# Reading a Helical Interface on a TrkA-N Domain

The target is a TrkA-N domain-containing protein from Natrialbaceae, possibly one domain of a longer chain. The binder is a minibinder of 68 residues. Every structure, contact and binding result described here is computed; none has been measured.

Target sequence: MEDARTTDLTDHVLLLGTSELTTIIADELESTTPFLIVANDGAQSIDLESSAPVLTGDPGSRETLERAGIHDAAAAIAAAESDARDAMSVLTARKTNPSIRIAAAASNDENVAKLERAGADVVISPNTLGGHLLVKSALTGASAEAVMDGFLETD
Starting binder sequence: SEARRRELLAQIERVLGDRSREAMDRVRATSDPLERGRIQVELFSALMAAVPDIALAWDEFEAWKARL

Structure prediction before any mutation:
């Protein structure tokens, strides 16, 4: 989907690059928030409905992010298949829009700090977080929600 | 400091050195833009692993891409 309609989006979430997480993230957004997937291969590597909004282009390219409406976007999520690709997207997104909220997924815990230094406001390692929740739940008997509240410590 | 920056630039040049030439040859050998993207990710992954200042590594990587 490379037509003019994708450049008219506002308050949308940019999904930068693709991985197995992308379908999960897109499903979460589908009923609540407009989104646009930006991928060099047009998201061909993952199983998306043909109606899913995709912009073919390099998410590490300033020109591509401007075509995707990064200056009008609500947030960006970098969850590509490799942490190097995420770092390239985060660096470019932050340089292009200094104020946009950026979240990134890290496949390797060693890269959490690097993605934060690249400009991500939040970096999540999904497997590590899931492991922590499982251990806390098993040892305390608490629900997943109760364990998550303890991790976030919102006082 | 200027000395610290010089050390980082030298480290970046060591990572880019022989890899940069091989990457240019591979990029020139392929007409597939997806393969070019994979080669670029391979090179930046090596920089990211070796260089603590990721913003400086990115600036040097962008300069490398401009020479393609």
């Amino acid at each position: 989907m490379e037509d003019a309609r994708t450049t008219d989006l506002t308050d949308h979430v940019l999904l930068l690059g693709t991985s197995e997480l992308t379908t999960i993230i897109a499903d979460e957004l589908e009923s609540t928030t407009p989104f646009l997937i930006v991928a060099n291969d047009g998201a061909q590597s993952i199983d998306l409905e043909s109606s899913a909004p995709v912009l073919t282009g390099d998410p590490g390219s300033r020109e591509t992010l401007e075509r995707a409406g990064i200056h009008d976007a609500a947030a960006a999520i970098a969850a590509a298949e490799s942490d190097a690709r995420d770092a390239m997207s985060v660096l470019t997104a932050r340089k292009t829009n200094p104020s946009i909220r950026i979240a990134a997924a890290a496949s390797n815990d060693e890269n959490v700090a690097k993605l934060e230094r690249a400009g991500a406001d939040v970096v999540i390692s999904p497997n590590t977080l899931g492991g922590h929740l499982l251990v806390k739940s098993a040892l305390t008997g608490a629900s997943a929600e109760a364990v998550m509240d303890g991790f976030l410590e919102t006082d | 400091s200027e000395a610290r920056r010089r050390e980082l630039l030298a480290q970046i040049e060591r990572v880019l050195g022989d890899r940069s030439r091989e990457a240019m040859d591979r990029v020139r050998a392929t007409s597939d833009p997806l393969e070019r993207g994979r080669i670029q990710v391979e090179l930046f992954s090596a920089l990211m692993a070796a260089v603590p200042d990721i913003a400086l590594a990115w600036d040097e990587f962008e300069a490398w891409k401009a020479r393609l």

In its modelled pose, the starting binder lays two helices against the target. From helix 3, binder L34 meets target loop residues N40 and D41, V41 rests on R85, F44 covers M88 and L91, and M48 reaches a cluster formed by D83, A84, A87, N111 and K114. The backbone of M48 also hydrogen-bonds to K114. From helix 4, binder I54 lies on target R117, W58 covers M88 and L91, and F61 touches M88.

The target face is therefore mixed: a greasy strip around M88 and L91, with charged and polar groups at its edges. Each round below changes the current lead, which at first is this starting design. All mutations are in the binder.

## Round 1: F44L/I54V

Does the F44L/I54V variant bind the target more tightly than the current lead does?

Prediction: No, far less tightly; the current lead stays.

In the lead, F44 on helix 3 covers target M88 and L91, while I54 on helix 4 lies on R117. The variant's pose is too uncertain to show what replaces those contacts. Both new side chains are still hydrophobic but smaller, so lost coverage is a plausible cause, with the blame unassigned.

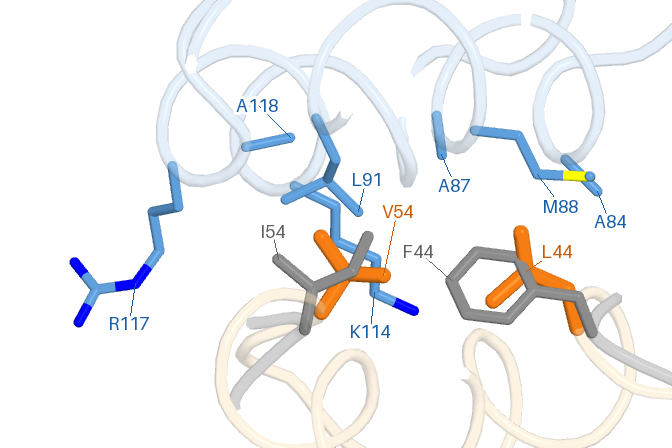
Binder F44L and I54V near target M88, L91 and R117, with old side chains gray, new ones orange and target residues blue. These views use one predicted model apiece and draw its polar contacts as dashes; the discussion ignores those that don't recur across predictions.

## Round 2: M48L/I54K

Label the M48L/I54K variant as gain, loss, or neutral with respect to binding.

Prediction: Loss, and a large one; the lead is unchanged.

M48 sits on helix 3 among target D83, A84, A87, N111 and K114, and I54 neighbours R117. The variant has no dependable pose. I54K swaps a greasy side chain for a charged one beside an arginine of like charge, which probably hurts, but M48L could share the damage.

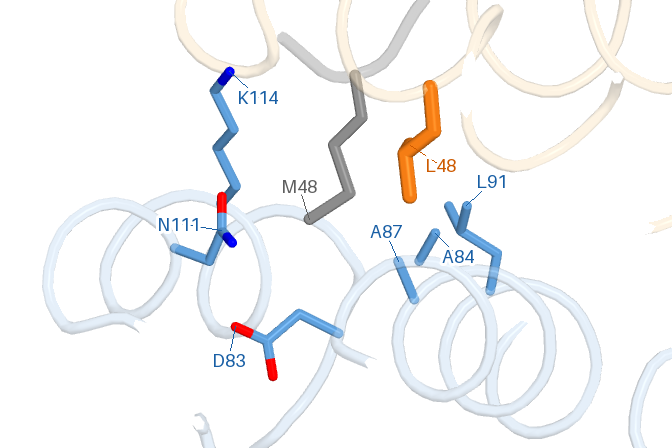
Binder M48L laid onto the earlier design's pose, near target D83, A87, N111 and K114.

## Round 3: F44W/W58V

Does F44W/W58V weaken the interaction between the binder and the target?

Prediction: Yes, it weakens the interaction severely, and the lead stays put.

These two aromatic residues, on helices 3 and 4, both cover target M88 and L91 in the lead. The mutations enlarge one and shrink the other, and the model finds no reliable arrangement for the result. Perhaps the bulk at one position cannot stand in for the bulk lost at the other.

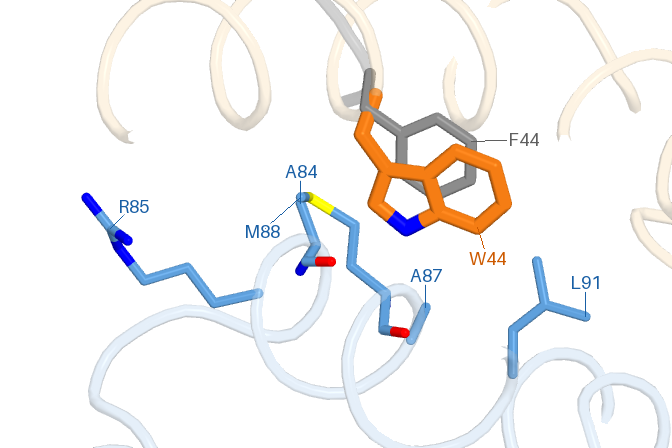
Binder F44W near target M88 and L91.

## Round 4: A23G/W58F

Characterise the binding outcome of A23G/W58F.

Prediction: Unchanged binding, so the current lead is kept.

A23, on helix 2, has no lasting contact with the target, and neither does G23. At position 58, phenylalanine still covers target M88 and L91, just as tryptophan does. A likely reading is that a smaller aromatic ring is enough for this greasy patch.

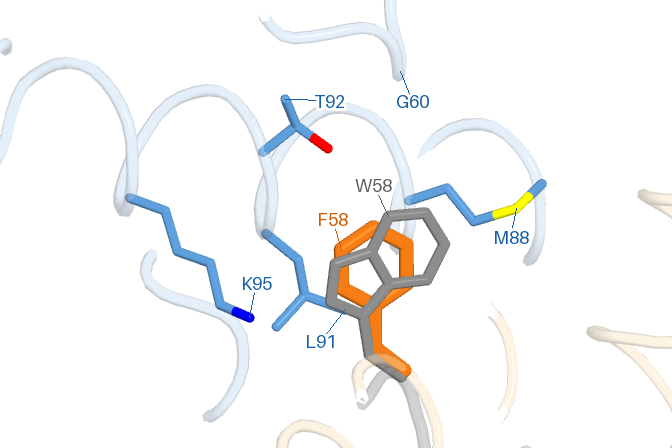
Binder W58F near target M88 and L91.

## Round 5: R38I/M48L

Weaker or stronger: the binder with R38I/M48L?

Prediction: Weaker, by a wide margin; the lead remains.

R38 on helix 3 only grazes target R85, whereas M48 sits deep in the lead's contacts with D83, A84, A87, N111 and K114. The variant's own contacts cannot be read with confidence. M48L also appears in round 2's failure, so it is a reasonable suspect, though neither round tests it alone.

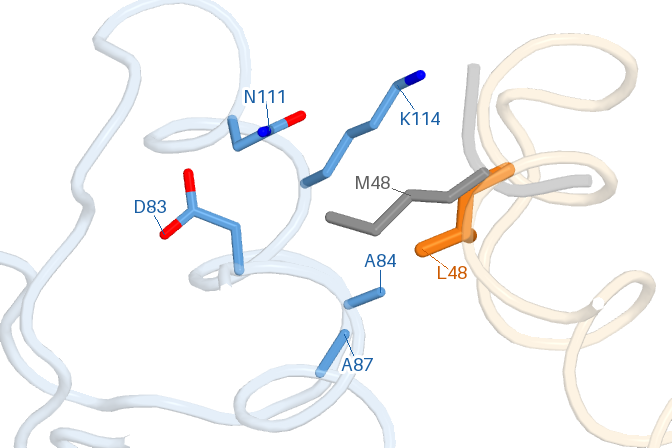
Binder M48L laid onto the earlier design's pose, near target A84, A87, N111 and K114.

## Round 6: P33H/P52F

Tag the P33H/P52F variant with one of: better, worse, tie.

Prediction: Worse, and markedly so. The lead does not change.

P33 starts helix 3 and lightly touches target N40; P52 lies in the loop before helix 4 and lightly touches R117. With so little contact to lose and no trustworthy pose for the variant, the contacts do not explain the size of this drop.

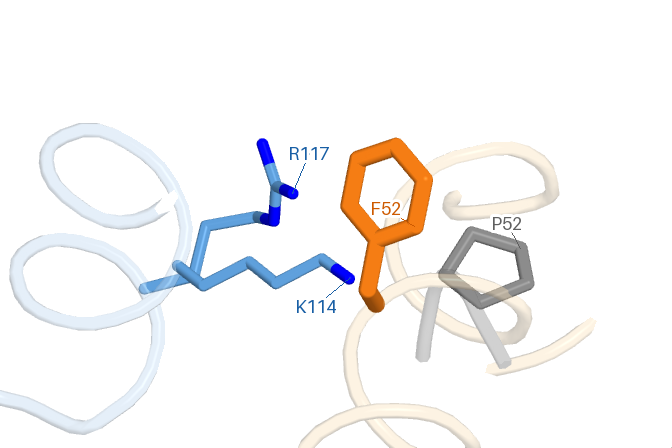
Binder P52F laid onto the earlier design's pose, near target K114 and R117.

## Round 7: F44L/D59E

Does the F44L/D59E variant bind the target more tightly than the current lead does?

Prediction: No, much less tightly; the lead holds.

D59, on helix 4, makes no lasting contact with the target, and D59E keeps its negative charge. F44 is the residue covering target M88 and L91. Suspicion therefore leans towards F44L, also present in round 1: leucine is greasy, but lacks the aromatic ring. The variant's pose is too unclear to confirm this.

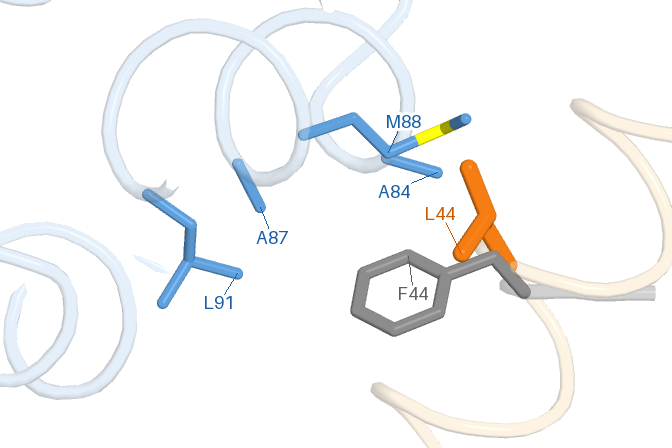
Binder F44L laid onto the earlier design's pose, near target A84, M88 and L91.

## Round 8: S45W/M48G

Label the S45W/M48G variant as gain, loss, or neutral with respect to binding.

Prediction: Loss, again large, leaving the lead as it was.

Both positions are on helix 3. S45 skims target A84, and M48 fills the space among D83, A84, A87, N111 and K114. Glycine has no side chain to fill that space, while tryptophan adds great bulk next door. Either could be responsible, and no confident pose separates them.

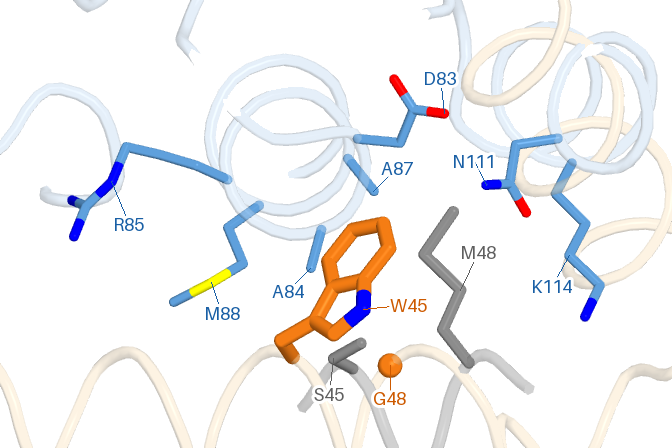
Binder S45W and M48G laid onto the earlier design's pose, near target A84, A87 and K114.

## Round 9: W58F/E62Q

Does W58F/E62Q weaken the interaction between the binder and the target?

Prediction: No, the interaction is essentially unaffected, and the lead is retained.

F58 again covers target M88 and L91, matching round 4. E62, further along helix 4, touches nothing steadily before or after losing its charge. Binder V41 picks up a contact with target M88, yet binding is not predicted to improve: an extra contact need not bring a gain.

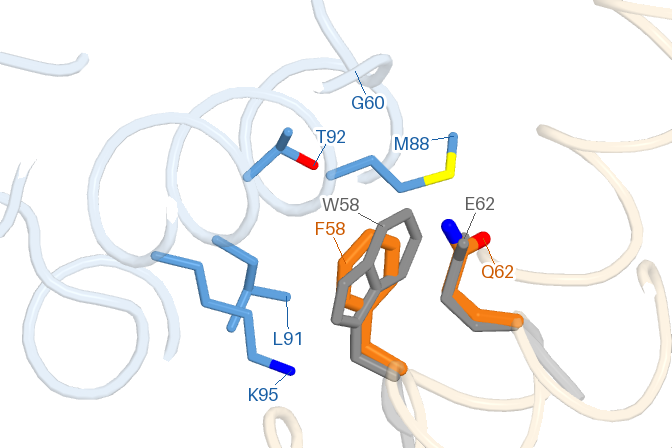
Binder W58F and E62Q near target M88 and L91.

## Round 10: F44G/F61Y

Characterise the binding outcome of F44G/F61Y.

Prediction: Severely impaired binding; the lead stands.

F44 covers target M88 and L91 from helix 3, and F61 touches M88 from helix 4. Glycine removes the whole side chain at 44, probably the harsher change, while tyrosine adds a polar hydroxyl at 61. The variant has no clear pose, and the two effects cannot be divided.

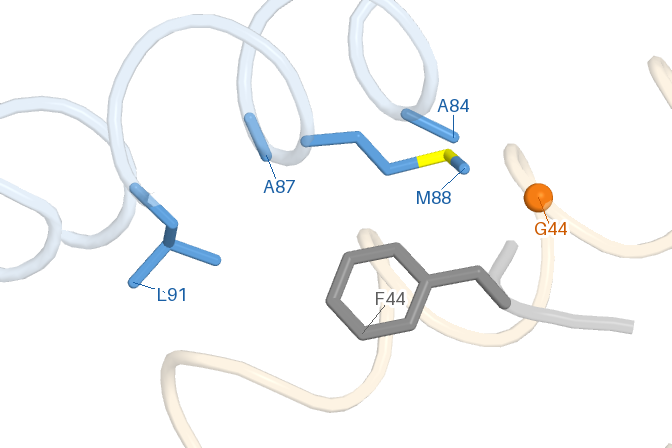
Binder F44G laid onto the earlier design's pose, near target M88 and L91.

## Round 11: G37N/L43I

Weaker or stronger: the binder with G37N/L43I?

Prediction: Stronger. Both mutations carry forward in a new current lead.

G37, on helix 3, barely meets target R85; N37 hydrogen-bonds to it. Position 43 has no lasting target contact with either residue. V41 also gains contact with target M88, as in round 9. The new polar side chain beside R85 is the likeliest help, but L43I is not ruled out.

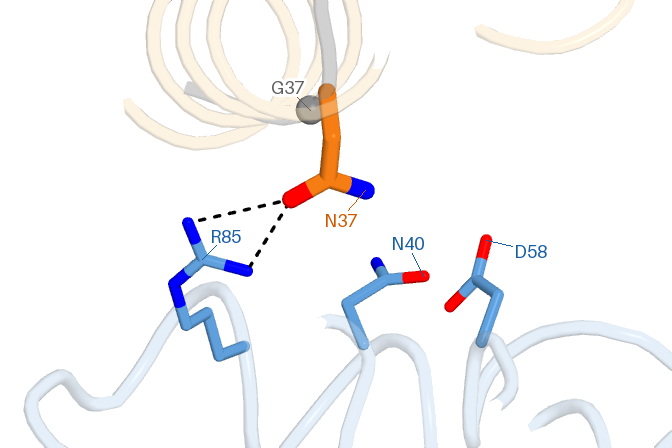
Binder G37N near target N40, D58 and R85.

## Round 12: N37F/M48I

Tag the N37F/M48I variant with one of: better, worse, tie.

Prediction: Worse, by a large margin, so N37 and M48 stay in the lead.

N37F gives up a side chain that hydrogen-bonds to target R85 for one that cannot. M48I puts a branched side chain where methionine meets D83, A84, A87, N111 and K114. Either loss may matter; the pose is too uncertain to tell.

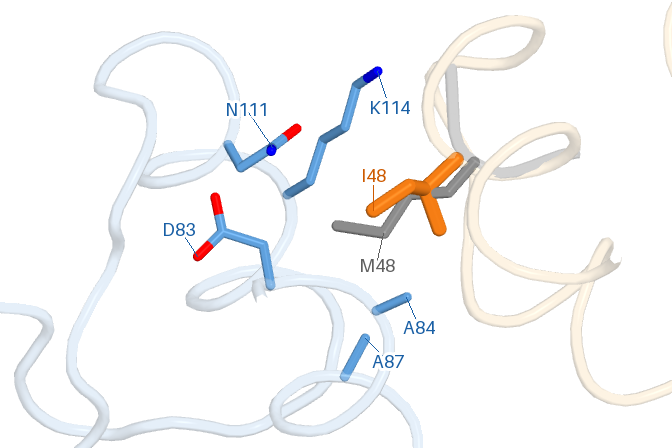
Binder M48I near target D83, A87, N111 and K114.

## Round 13: N37E/E60I

Does the N37E/E60I variant bind the target more tightly than the current lead does?

Prediction: Yes, more tightly. E37 and I60 enter the new current lead.

E37 forms a salt bridge with target R85 and rests on N40, although its negative charge also lies close to D58. Position 60, on helix 4, has no lasting target contact before or after. Opposite charges at R85 may outweigh the like charges at D58, but E60I's share is unknown.

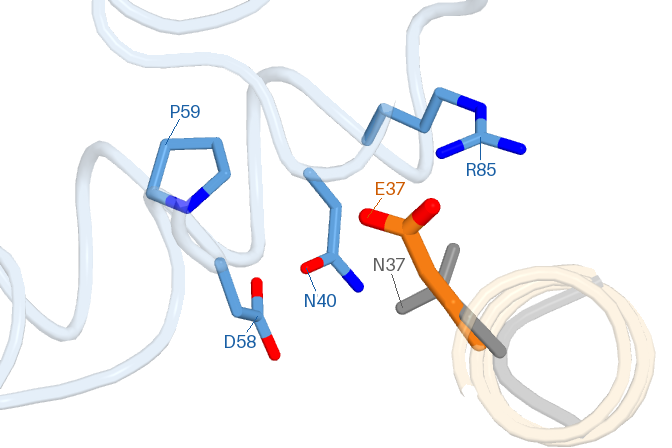
Binder N37E near target N40, D58 and R85.

## Round 14: F44Y/P52Y

Label the F44Y/P52Y variant as gain, loss, or neutral with respect to binding.

Prediction: Loss, a large one; the lead is untouched.

In this lead, F44 meets target A84, A87 and M88; Y44 keeps A84 and M88 but drops A87. Y52, in the loop, only grazes K114 and R117. Nearby, V41 loses R85, while E37 gains a hydrogen bond to N40 and I54 gains K114. Tyrosine's polar hydroxyl may suit the greasy patch poorly, but these modest shifts do not fully explain the drop.

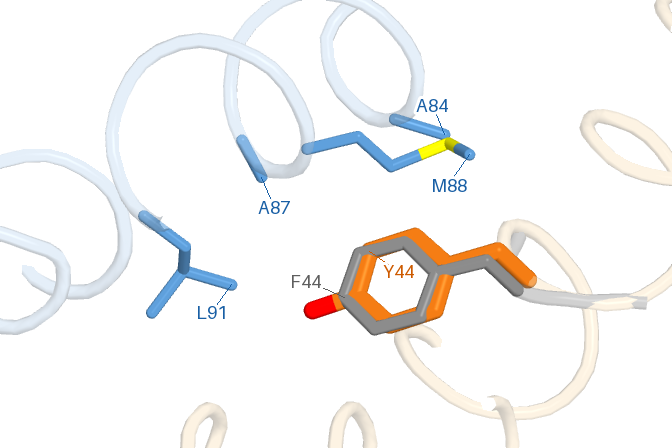
Binder F44Y near target A84, A87 and M88.

## Round 15: E37N/A49D

Does E37N/A49D weaken the interaction between the binder and the target?

Prediction: No, the interaction is essentially unaffected. The lead keeps E37 and A49.

N37 exchanges the salt bridge with target R85 for hydrogen bonds to N40, D58 and R85, and removes the like charge near D58. Those effects may roughly cancel. D49, on helix 3, merely grazes target K114, as A49 does, despite its opposite charge.

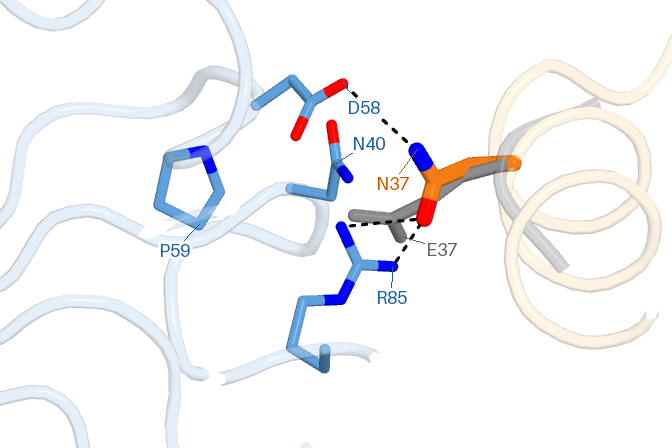
Binder E37N near target N40, D58 and R85.

## Round 16: L34F/I54E

Characterise the binding outcome of L34F/I54E.

Prediction: Heavily impaired binding; the lead remains in place.

L34 meets target N40 and D41 from helix 3, while I54 rests on R117 and A118 from helix 4. Glutamate's charge is opposite to that of R117, yet this does not rescue the variant. Losing a greasy side chain at 54 may cost more than the attraction returns, though L34F may contribute, and no firm pose settles it.

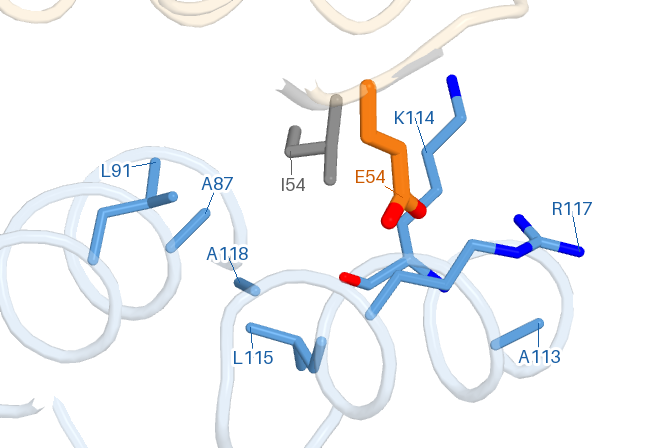
Binder I54E laid onto the earlier design's pose, near target K114, R117 and A118.

## Round 17: E37N/A55Q

Weaker or stronger: the binder with E37N/A55Q?

Prediction: Stronger. N37 and Q55 join the current lead.

As in round 15, N37 hydrogen-bonds to target N40, D58 and R85. On helix 4, A55 has no steady contact, while Q55 just reaches L91. Since E37N came with no gain in round 15, A55Q may help, but its light touch does not explain how.

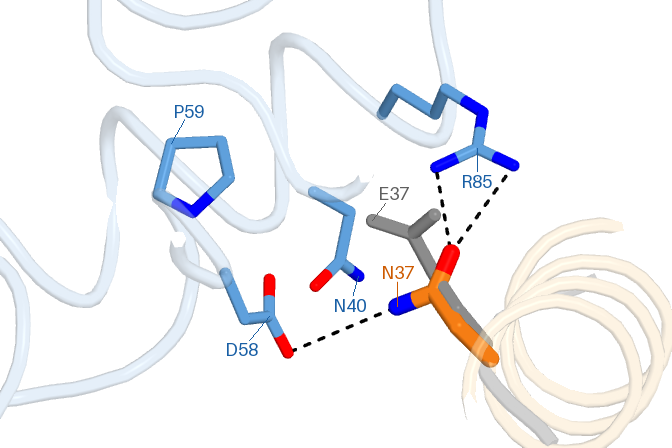
Binder E37N near target N40, D58 and R85.

## The final design

The round 17 variant is the best overall. It differs from the start by G37N, L43I, A55Q and E60I, and is predicted to bind far more strongly.

Final binder sequence: SEARRRELLAQIERVLGDRSREAMDRVRATSDPLERNRIQVEIFSALMAAVPDIQLAWDIFEAWKARL

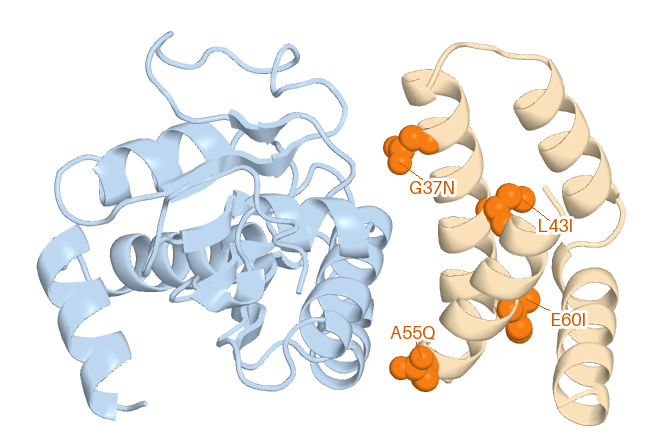
The whole final complex, with the target pale blue, the binder pale orange and the side chains that differ from the start shown as orange spheres.

## What this target wants from a binder

The predictions favor a greasy core with a polar rim. At binder position 44, phenylalanine suits target A84, A87 and M88: every variant with leucine, tryptophan, glycine or tyrosine there falls far behind, though always with a second mutation present. At 48, methionine is the safe choice beside D83, A84, A87, N111 and K114; leucine, isoleucine and glycine all appear only in large losses, again never alone.

Position 58 is more forgiving. Phenylalanine replaces tryptophan over M88 and L91 without predicted cost in two rounds, so an aromatic ring seems sufficient; valine appears only in a failed pair. At 54, keep isoleucine against R117 and A118. Valine, lysine and glutamate all sit in losing pairs, so neither sign of charge looks promising.

Position 37 calls for a polar side chain that can engage R85 and its neighbours N40 and D58. Asparagine and glutamate both serve in successive leads, whereas phenylalanine appears only in a loss. Keep L34 by N40 and D41, V41 by R85 and M88, and F61 by M88, with less certainty: L34 and F61 are each changed only once, in a losing pair, and V41 never.

Finally, be wary of large side chains at the edges. P33H/P52F, F44Y/P52Y and S45W/M48G are all predicted to be costly, even though positions 33, 45 and 52 touch the target only lightly. Gains can also accompany changes at positions with little or no contact, such as 43, 55 and 60, but their individual contributions remain untested.